# Predicted effects of mutations in a nanobody against a Prevotellaceae PIN domain protein

## Starting design

The target is a PIN domain protein from Prevotellaceae; many PIN domains are RNA-cutting nucleases. The binder is a nanobody. Every structure and outcome below is a model's computed estimate, plausible but not tested at the bench.

Target sequence: MKNVLIDTNVILDFLMKREGFFEDARNVLALGYNKCYTLYLSSLSFSNIAYIARKKYTGDALYECFSEIRELVNVSSVNEVEVDSAIKLRSKDFEDALQYYSAKSVKADYIITRNTNDFTYSDIKVLTPREFTSLYL

Starting binder sequence: QVKLQESGGGLVQPGESLTLSCAVSVRDSEVLFVGWYRQAPGKQREMVASIFGRGLKTYLDSVKGRFTVSRDNTKNTVKLQMNSLKPEDTAIYYCNALNPEDGKLSDYWGQGTQVTVSS

In silico complex, binder last:
Amino acid sequence: MKNVLIDTNVILDFLMKREGFFEDARNVLALGYNKCYTLYLSSLSFSNIAYIARKKYTGDALYECFSEIRELVNVSSVNEVEVDSAIKLRSKDFEDALQYYSAKSVKADYIITRNTNDFTYSDIKVLTPREFTSLYL
Amino acid sequence: QVKLQESGGGLVQPGESLTLSCAVSVRDSEVLFVGWYRQAPGKQREMVASIFGRGLKTYLDSVKGRFTVSRDNTKNTVKLQMNSLKPEDTAIYYCNALNPEDGKLSDYWGQGTQVTVSS
């Protein structure tokens, strides 16, 4: 029904048990389980998670973590079109631009991020985890 | 509705082990998230271990390698195996569950079970 792209940092808030952010991230993931909407994580995000969480999820634990995440989220692609569009955008944060265009490729209704100011160019509605969970979507 | 009942607390010596159990009673659904929290006197409640979905586990850094969370779906219980217990593990341990039914988030808490590790 509704498609929701999750910023990499929101997933990391949960996986890394980041103080002050863990429970909001947990709640976003829990709402995706409800099947009232479809959660997406860009293909780029998996690479970033693997690198950033490498000390916490080592060896087989990383792949078990990815398998569990894939039960909750679908993958939005980052292909030639997304790369070319992000280059043309010339925003301050190229990675966020890739996530944005990945969100467009799946016709996302929302982008969920802690830092909505990082997506000021977005024509997709950008919400914090707490704003999103407050909608009772 | 979700109802939670903790068991397995007690008094132990440093280095010993305990297993806490959280019996989870639900009508028609499985509980998505179960967390073990602890609170020592005068301290803030802190999450010790959790299990999300089928097996995505998280741990407080100070207990990683000593504590193991697991889910037994046949008995609808979540267990916390606590090995190599230390006096600083002394606290009331609470089971917490999150059930996102009907597009709402509802937190449920047990009454707690005391774990005391003698000094």

Residues are numbered sequentially along each chain shown, so the nanobody numbers follow no antibody scheme.

In the computed pose, all three CDRs sit on a largely helical face of the target. In CDR2, binder Phe52 lies among target Phe14, Arg26, Leu29, Ala30 and Leu72, and Leu56 covers Phe14 and Leu15. Arg54 forms a salt bridge with target Glu71. In CDR1, Leu32 rests on target Ala30 and Tyr33, and Phe33 on Phe22 and Arg26. In CDR3, Leu98 lies against Arg26, Pro100 meets Ala30 and Asn34, Leu105 covers Asn27 and Leu31, and Asp107 pairs with Arg26. Framework residues Tyr37, Met47, Asp61 and Lys64 add contacts at the edge.

This design is the first parent. Each step applies its mutations to the current parent.

## Step 1: F52Y, L98I and D107N

F52Y alters the CDR2 aromatic set among target Phe14, Arg26, Leu29, Ala30 and Leu72. In CDR3, L98I changes a side chain lying on Arg26, and D107N removes the charge that pairs with the same arginine.

If F52Y, L98I and D107N were made, binding of this binder to the target would probably be severely compromised. The parent is kept. The model finds no settled placement for the variant, so new contacts cannot be read. One possible reason is that the tyrosine hydroxyl suits the mostly greasy surroundings of position 52 poorly.

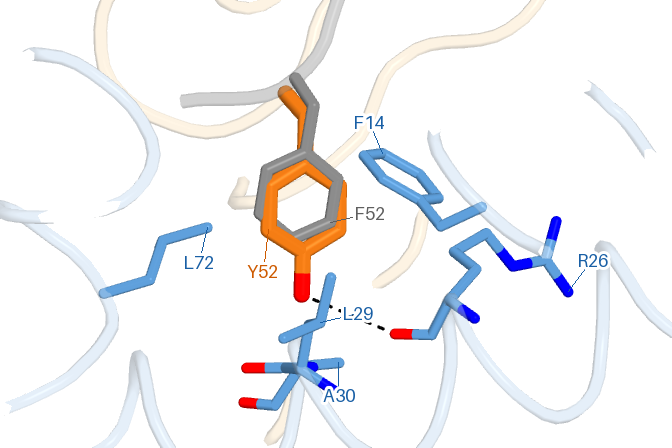
Close-up of F52Y near target Phe14, Arg26, Leu29, Ala30 and Leu72, with the old side chain gray, the new one orange and the target's residues blue. Each close-up shows one of several predicted models, with close polar atoms joined by dashes; only those that persist from model to model count as bonds in the text.

## Step 2: P100V and G103K

Both mutations are in CDR3. Pro100 touches target Ala30 and hydrogen-bonds through its backbone to Asn34. Gly103 only grazes Leu31, Asn34 and Tyr136.

All told, the P100V, G103K variant is predicted to bind the target more strongly, and it becomes the parent. Val100 keeps the backbone hydrogen bond and now lies against Asn34 as well as Ala30. Lys103 reaches Cys36, and the unchanged Thr58 gains contact with Lys17. The added side-chain surface probably helps, though the two mutations cannot be separated.

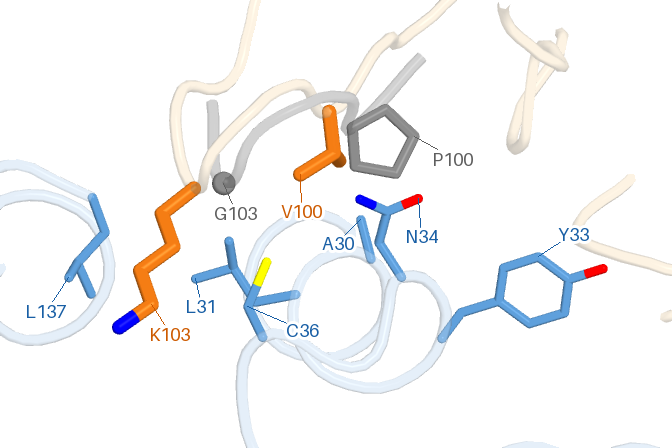
Close-up of P100V and G103K near target Ala30, Leu31, Tyr33, Asn34, Cys36 and Leu137.

## Step 3: S50D and N96Y

Ser50, in CDR2, has only a marginal contact with target Phe22. Asn96, in CDR3, hydrogen-bonds to Arg26.

The model says S50D with N96Y leaves the predicted interface with the target about as strong as before, and the parent stays. Asp50 forms a salt bridge with Lys17, while Tyr96 keeps the hydrogen bond to Arg26 and lies against it. In exchange, binder Asp107 loses its salt bridge with Arg26. The likely reading is that one ionic contact is traded for another.

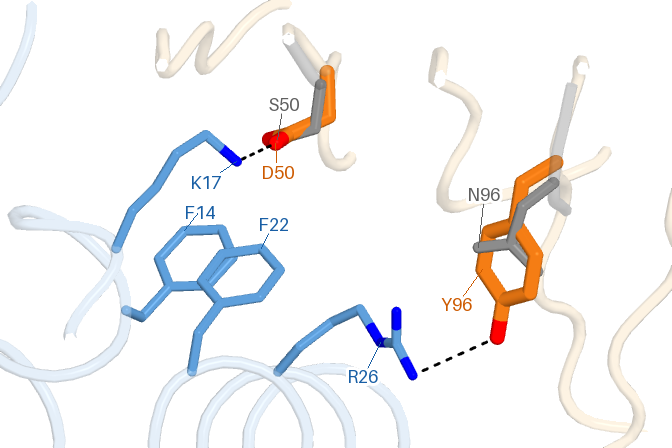
Close-up of S50D and N96Y near target Phe14, Lys17, Phe22 and Arg26.

## Step 4: F33W, K103E and K104R

Phe33, in CDR1, covers target Phe22 and Arg26. In CDR3, Lys103 touches Cys36 and Lys104 has no steady partner.

When F33W, K103E and K104R are introduced, the complex with the target is predicted to be no different, within the model's resolution. The parent stays. Trp33 adds Phe14 to its contacts, Glu103 adds Tyr136, and the Arg104 side chain hydrogen-bonds to the backbone of Leu137. Meanwhile Thr58 loses Phe14 and Lys17, and Asp61 loses its salt bridge with Lys56. These losses may offset the gains.

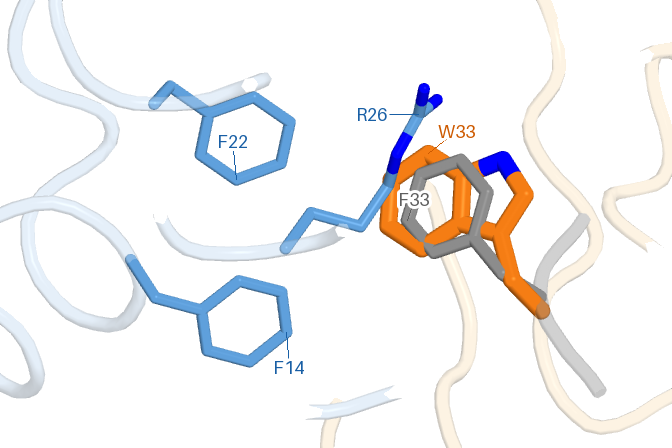
Close-up of F33W near target Phe14, Phe22 and Arg26.

## Step 5: L32E and G53F

Leu32, in CDR1, rests on target Ala30 and Tyr33. Gly53, in CDR2, lies just within reach of Tyr33.

Carrying L32E and G53F, the complex with the target appears about as stable as the running best, by prediction, and the parent stays. Glu32 gives up Ala30 but keeps Tyr33 and gains a hydrogen bond to Asn34. Phe53, despite its size, still makes only a glancing contact with Tyr33. The polar contact at Asn34 may compensate for the greasy one lost at Ala30.

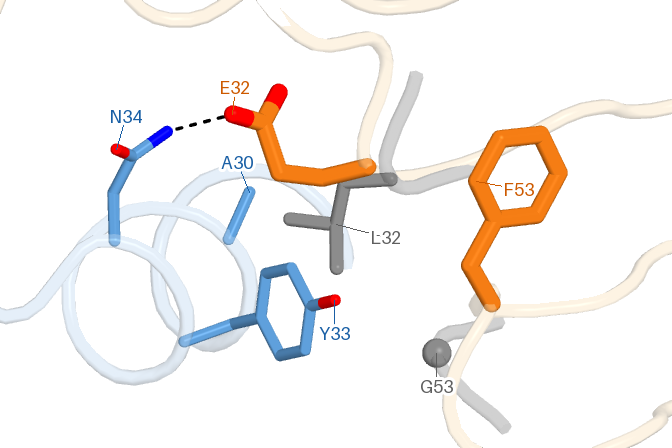
Close-up of L32E and G53F near target Ala30, Tyr33 and Asn34.

## Step 6: S50G and T58G

Both mutations trim CDR2 to glycine. Ser50 has a slight contact with target Phe22, and Thr58 covers Phe14 and Lys17.

S50G with T58G appears to impair predicted binding to the target, and the parent stays. Gly50 touches nothing steadily, and Gly58 keeps only faint contact with Phe14 and Leu15. Elsewhere, Lys64 loses its hydrogen bond to the Lys56 backbone and Val100 loses Ala30. The simplest inference is that position 58 needs a side chain to cover this edge.

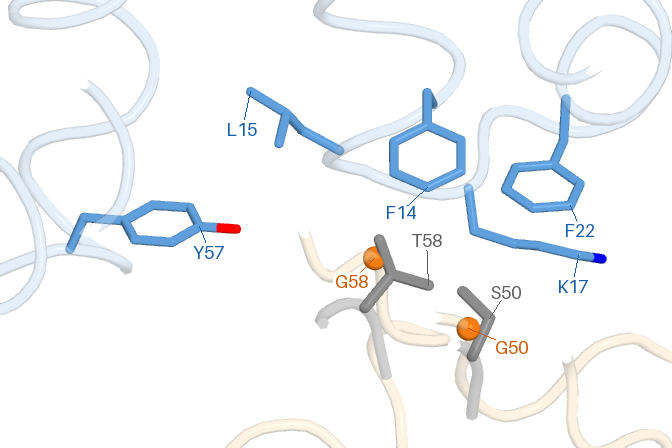
Close-up of T58G and S50G near target Phe14, Leu15, Lys17, Phe22 and Tyr57.

## Step 7: F33W, R54N and T58W

CDR1 Phe33 again covers target Phe22 and Arg26. In CDR2, Arg54 forms a salt bridge with Glu71, and Thr58 lies on Phe14 and Lys17.

If F33W, R54N and T58W were made, binding of this binder to the target would probably be improved, and the variant becomes the parent. Trp33 keeps the phenylalanine's contacts. Asn54 replaces the salt bridge with hydrogen bonds to Glu71 and the Glu68 backbone, and also touches Tyr33 and Leu72. Trp58 spreads over Lys17 and Lys56. Its broad aromatic surface may help, but the credit is shared among all three mutations.

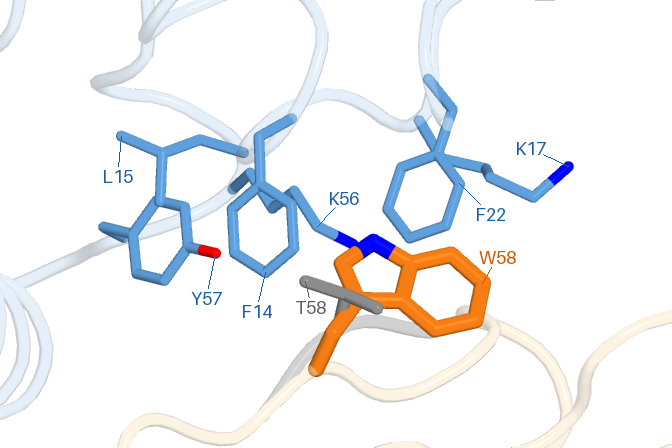
Close-up of T58W near target Phe14, Leu15, Lys17, Phe22, Lys56 and Tyr57.

## Step 8: L32W and V100T

CDR1 Leu32 now touches target Ala30, Tyr33 and Asn34. CDR3 Val100 makes only light contact with Asn34 and Leu137.

All told, the L32W, V100T variant is predicted to bind the target much more weakly, and the parent stays. Trp32 keeps Tyr33 and Asn34 but loses Ala30. Thr100 hydrogen-bonds to Asn34 and, through its backbone, to Tyr136, which it also touches. These contacts look favorable on paper and do not explain the size of the drop.

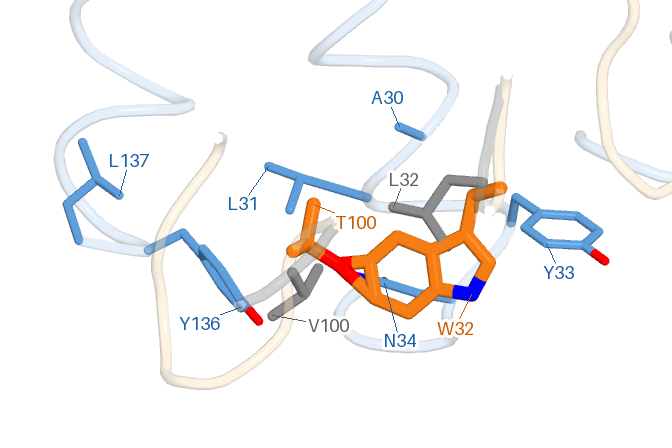
Close-up of L32W and V100T near target Ala30, Leu31, Tyr33, Asn34, Tyr136 and Leu137.

## Step 9: L32D, G55K and K103V

Leu32 still touches target Ala30, Tyr33 and Asn34. CDR2 Gly55 skims Glu68, and CDR3 Lys103 lies against Leu137.

The model says L32D, G55K and K103V together greatly weaken the predicted interface with the target. The parent stays. Asp32 loses Ala30, Lys55 gains only faint contact with Glu68 and Glu71, and Val103 moves to Cys36 and Tyr136. Binder Glu30 and Asn54 both lose Tyr33. Thinner cover of Tyr33 may contribute, but no single mutation can be blamed.

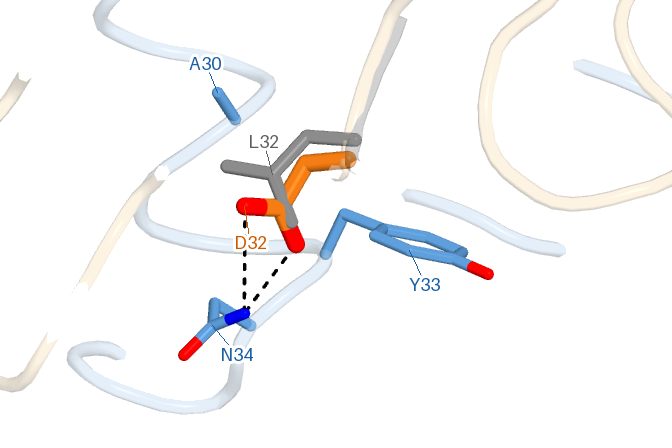
Close-up of L32D near target Ala30, Tyr33 and Asn34.

## Step 10: L98D, V100A and K103Y

All three mutations are in CDR3. Leu98 lies on target Arg26, Val100 lightly touches Asn34 and Leu137, and Lys103 rests on Leu137.

When L98D, V100A and K103Y are introduced, the complex with the target is predicted to be far weaker, and the parent stays. The model offers no dependable placement, so no new contacts can be described. Loss of greasy surface at positions 98 and 100 is a plausible cause.

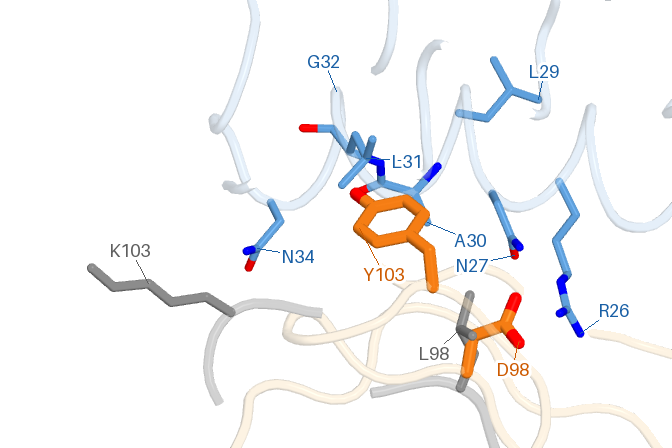
Close-up of K103Y and L98D, with the variant laid onto the earlier design's pose, near target Arg26, Asn27, Leu29, Ala30, Leu31, Gly32 and Asn34.

## Step 11: G53V and K103G

CDR2 Gly53 has marginal contact with target Tyr33. CDR3 Lys103, introduced in Step 2, lies on Leu137, and K103G restores the original glycine.

Carrying G53V and K103G, the complex with the target appears more stable than the running best, by prediction, and the variant becomes the parent. Val53 now rests on Tyr33, while Gly103 only brushes Leu31, Cys36 and Tyr136. Phe52 regains Leu72 and Leu56 regains Leu15, though Glu30 loses Tyr33 and Phe52 loses Arg26. The new greasy contact at Tyr33 probably helps, but the two mutations are not isolated.

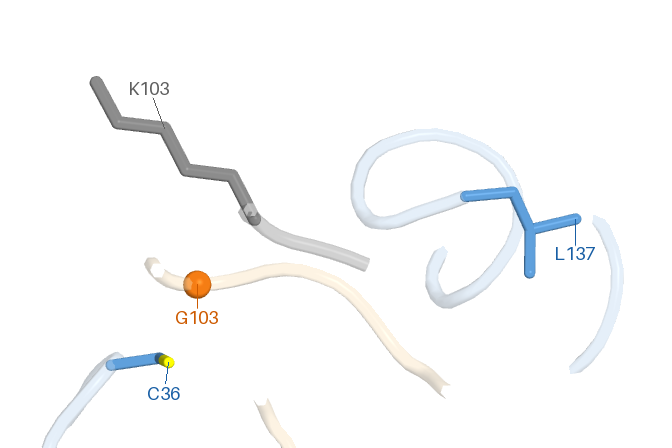
Close-up of K103G near target Cys36 and Leu137.

## Step 12: N54F, G55E and K104R

CDR2 Asn54 hydrogen-bonds to target Glu71 and the Glu68 backbone and touches Leu72. Its neighbor Gly55 grazes Glu68. CDR3 Lys104 lies on Tyr136.

N54F, G55E and K104R together appear to impair predicted binding to the target, and the parent stays. Phe54 touches Tyr33 and Glu71, Glu55 meets Glu68 and hydrogen-bonds to it through its backbone, and the Arg104 side chain hydrogen-bonds to the Leu137 backbone. A likely factor is that phenylalanine cannot replace asparagine's side-chain hydrogen bonds.

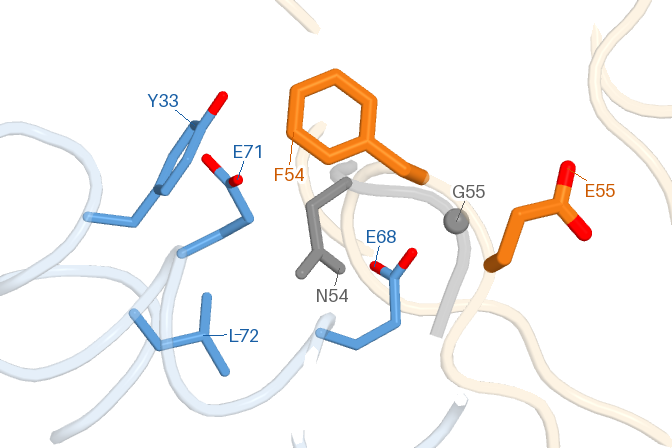
Close-up of N54F and G55E near target Tyr33, Glu68, Glu71 and Leu72.

## Step 13: L56H and D107Q

CDR2 Leu56 covers target Phe14, Leu15 and Glu68. CDR3 Asp107 forms a salt bridge with Arg26.

If L56H and D107Q were made, binding of this binder to the target would probably be more or less untouched, and the parent stays. His56 keeps Phe14, loses Leu15 and hydrogen-bonds to Glu68. Gln107 barely reaches Arg26, so the salt bridge disappears. The new polar contact at Glu68 may offset part of what is lost.

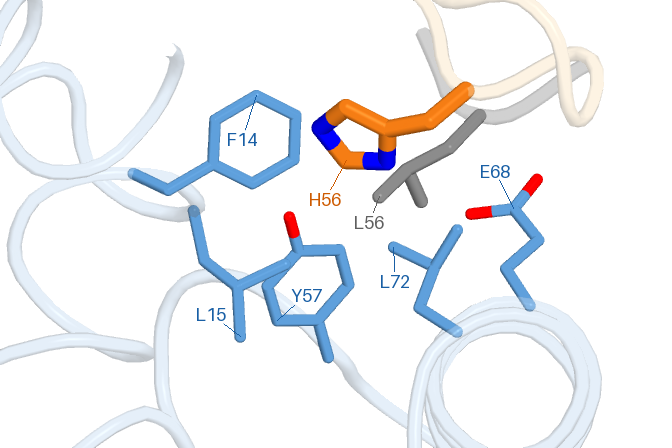
Close-up of L56H near target Phe14, Leu15, Tyr57, Glu68 and Leu72.

## Step 14: G55N, L56V and W58K

These are three CDR2 mutations. Gly55 skims target Glu68, Leu56 covers Phe14, Leu15 and Glu68, and Trp58 lies on Lys17.

All told, the G55N, L56V, W58K variant is predicted to bind the target much more weakly, and the parent stays. The whole pose shifts. Asn55 has no steady partner, and Val56 loses Leu15. Lys58 touches Phe14 and Leu15 and hydrogen-bonds to Tyr57 and the Leu15 backbone, but leaves Lys17. Losing the broad tryptophan surface is a plausible part of the cause.

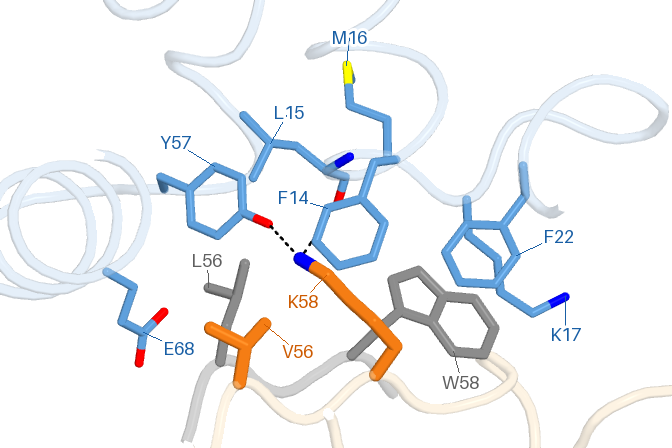
Close-up of W58K and L56V near target Phe14, Leu15, Met16, Lys17, Phe22, Tyr57 and Glu68.

## Step 15: E30D and F52W

CDR1 Glu30 has slight contact with target Tyr33. CDR2 Phe52 sits among Phe14, Leu29, Ala30 and Leu72.

The model says E30D with F52W weakens the predicted interface with the target, and the parent stays. Asp30 touches nothing steadily. Trp52 keeps all four of the phenylalanine's partners, yet Asn54 loses the Glu68 backbone and Leu72, and Leu56 loses Leu15. The larger ring system may be crowding its neighbors out of place.

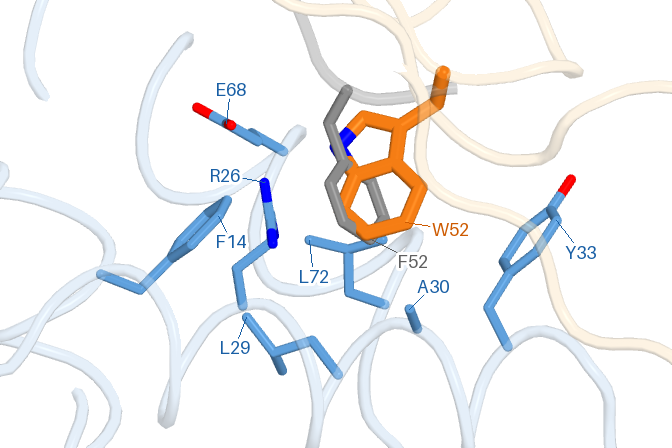
Close-up of F52W near target Phe14, Arg26, Leu29, Ala30, Tyr33, Glu68 and Leu72.

## Step 16: F52E, N96Y and G103S

CDR2 Phe52 has the same four partners, target Phe14, Leu29, Ala30 and Leu72. In CDR3, Asn96 is marginal at Arg26, and Gly103 brushes Leu31, Cys36 and Tyr136.

When F52E, N96Y and G103S are introduced, the complex with the target is predicted to be far weaker, and the parent stays. No trustworthy placement emerges from which to read contacts. A charged glutamate is probably a poor substitute for phenylalanine in such greasy surroundings.

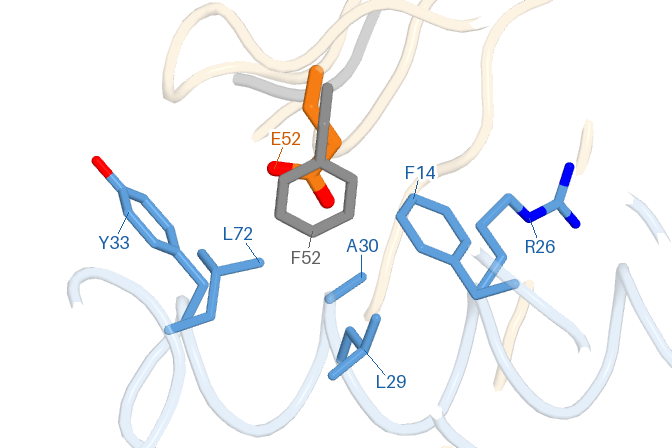
Close-up of F52E, with the variant laid onto the earlier design's pose, near target Phe14, Arg26, Leu29, Ala30, Tyr33 and Leu72.

## Step 17: V53R, W58E and D107E

In CDR2, Val53 rests on target Tyr33 and Trp58 on Lys17. CDR3 Asp107 pairs with Arg26.

Carrying V53R, W58E and D107E, the complex with the target appears less stable than the running best, by prediction, and the parent stays. Arg53 keeps Tyr33 and hydrogen-bonds to Asn34, and Glu107 preserves the salt bridge. Glu58 pairs with Lys17 but also lies close to the like-charged Glu68. That repulsion may contribute, as may Asn54's loss of the Glu68 backbone and Leu72.

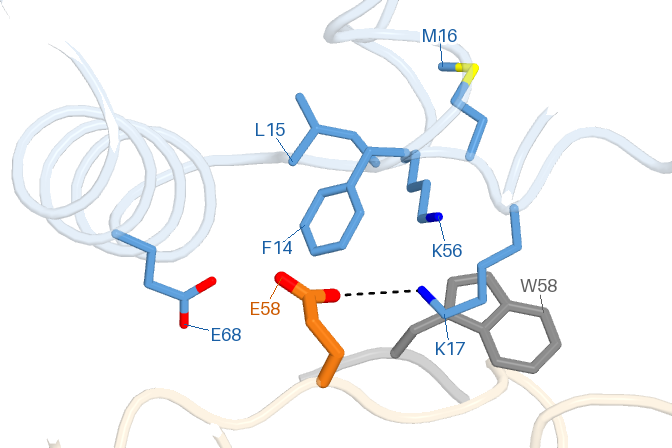
Close-up of W58E near target Phe14, Leu15, Met16, Lys17, Lys56 and Glu68.

## Step 18: L56F and L98F

CDR2 Leu56 covers target Phe14, Leu15 and Glu68. CDR3 Leu98 lies on Arg26.

L56F with L98F appears to impair predicted binding to the target, and the parent stays. Phe56 keeps all three of its partners, and Phe98 adds Asn27 and Ala30 to Arg26. The contacts therefore do not explain the loss.

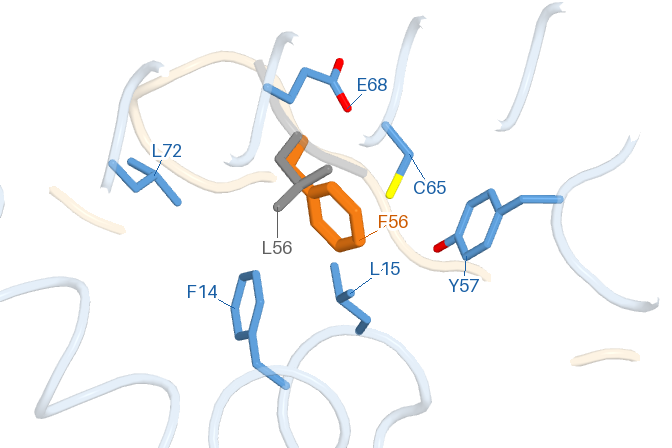
Close-up of L56F near target Phe14, Leu15, Tyr57, Cys65, Glu68 and Leu72.

## Final design

The best design overall is the parent set in Step 11. It differs from the start by F33W, G53V, R54N, T58W and P100V, and is predicted to bind far more strongly than the starting design.

Final binder sequence: QVKLQESGGGLVQPGESLTLSCAVSVRDSEVLWVGWYRQAPGKQREMVASIFVNGLKWYLDSVKGRFTVSRDNTKNTVKLQMNSLKPEDTAIYYCNALNVEDGKLSDYWGQGTQVTVSS

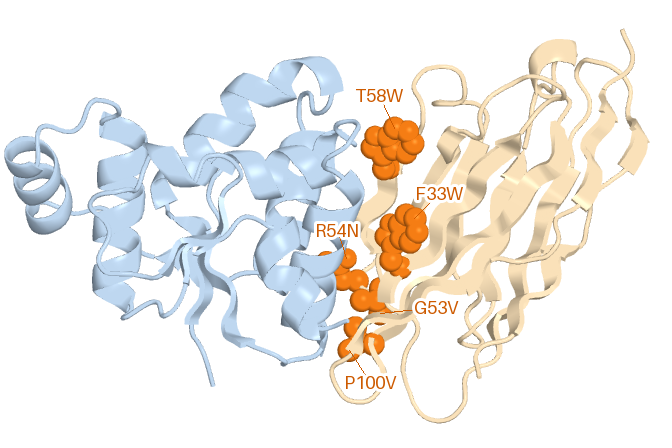
The whole final complex, with the target pale blue, the binder pale orange and the side chains that differ from the start shown as orange spheres.

## What this target wants from a binder

The predictions favor a greasy CDR2 core. Position 52 is best left as phenylalanine, set among target Phe14, Leu29, Ala30 and Leu72: every set of mutations that includes Tyr, Trp or Glu there is predicted to do worse. Leucine suits position 56, although histidine is tolerated alongside D107Q. Valine at 53 gives Tyr33 a greasy partner, and asparagine at 54 offers hydrogen bonds to Glu71 and the Glu68 backbone. Position 55 is best kept as glycine, since the sets carrying Lys, Glu or Asn all lose ground.

At position 58, the predictions favor a broad aromatic side chain over Lys17; the sets with Gly, Lys or Glu fare worse. In CDR1, Phe or Trp serves at 33 against Phe22 and Arg26. Leucine is the safe choice at 32, where Glu is tolerated in one setting but the sets with Trp or Asp fall sharply.

In CDR3, leucine at 98 and valine at 100 are the favored choices. An acid at 107 can pair with Arg26, but that salt bridge seems dispensable, because it disappears in two variants predicted to hold steady. Position 103 gives no clear rule.

The main things to avoid are charge or added polarity at 52 and loss of the side chain at 58. Most mutations were made in groups, so these preferences are leads for testing, not isolated effects.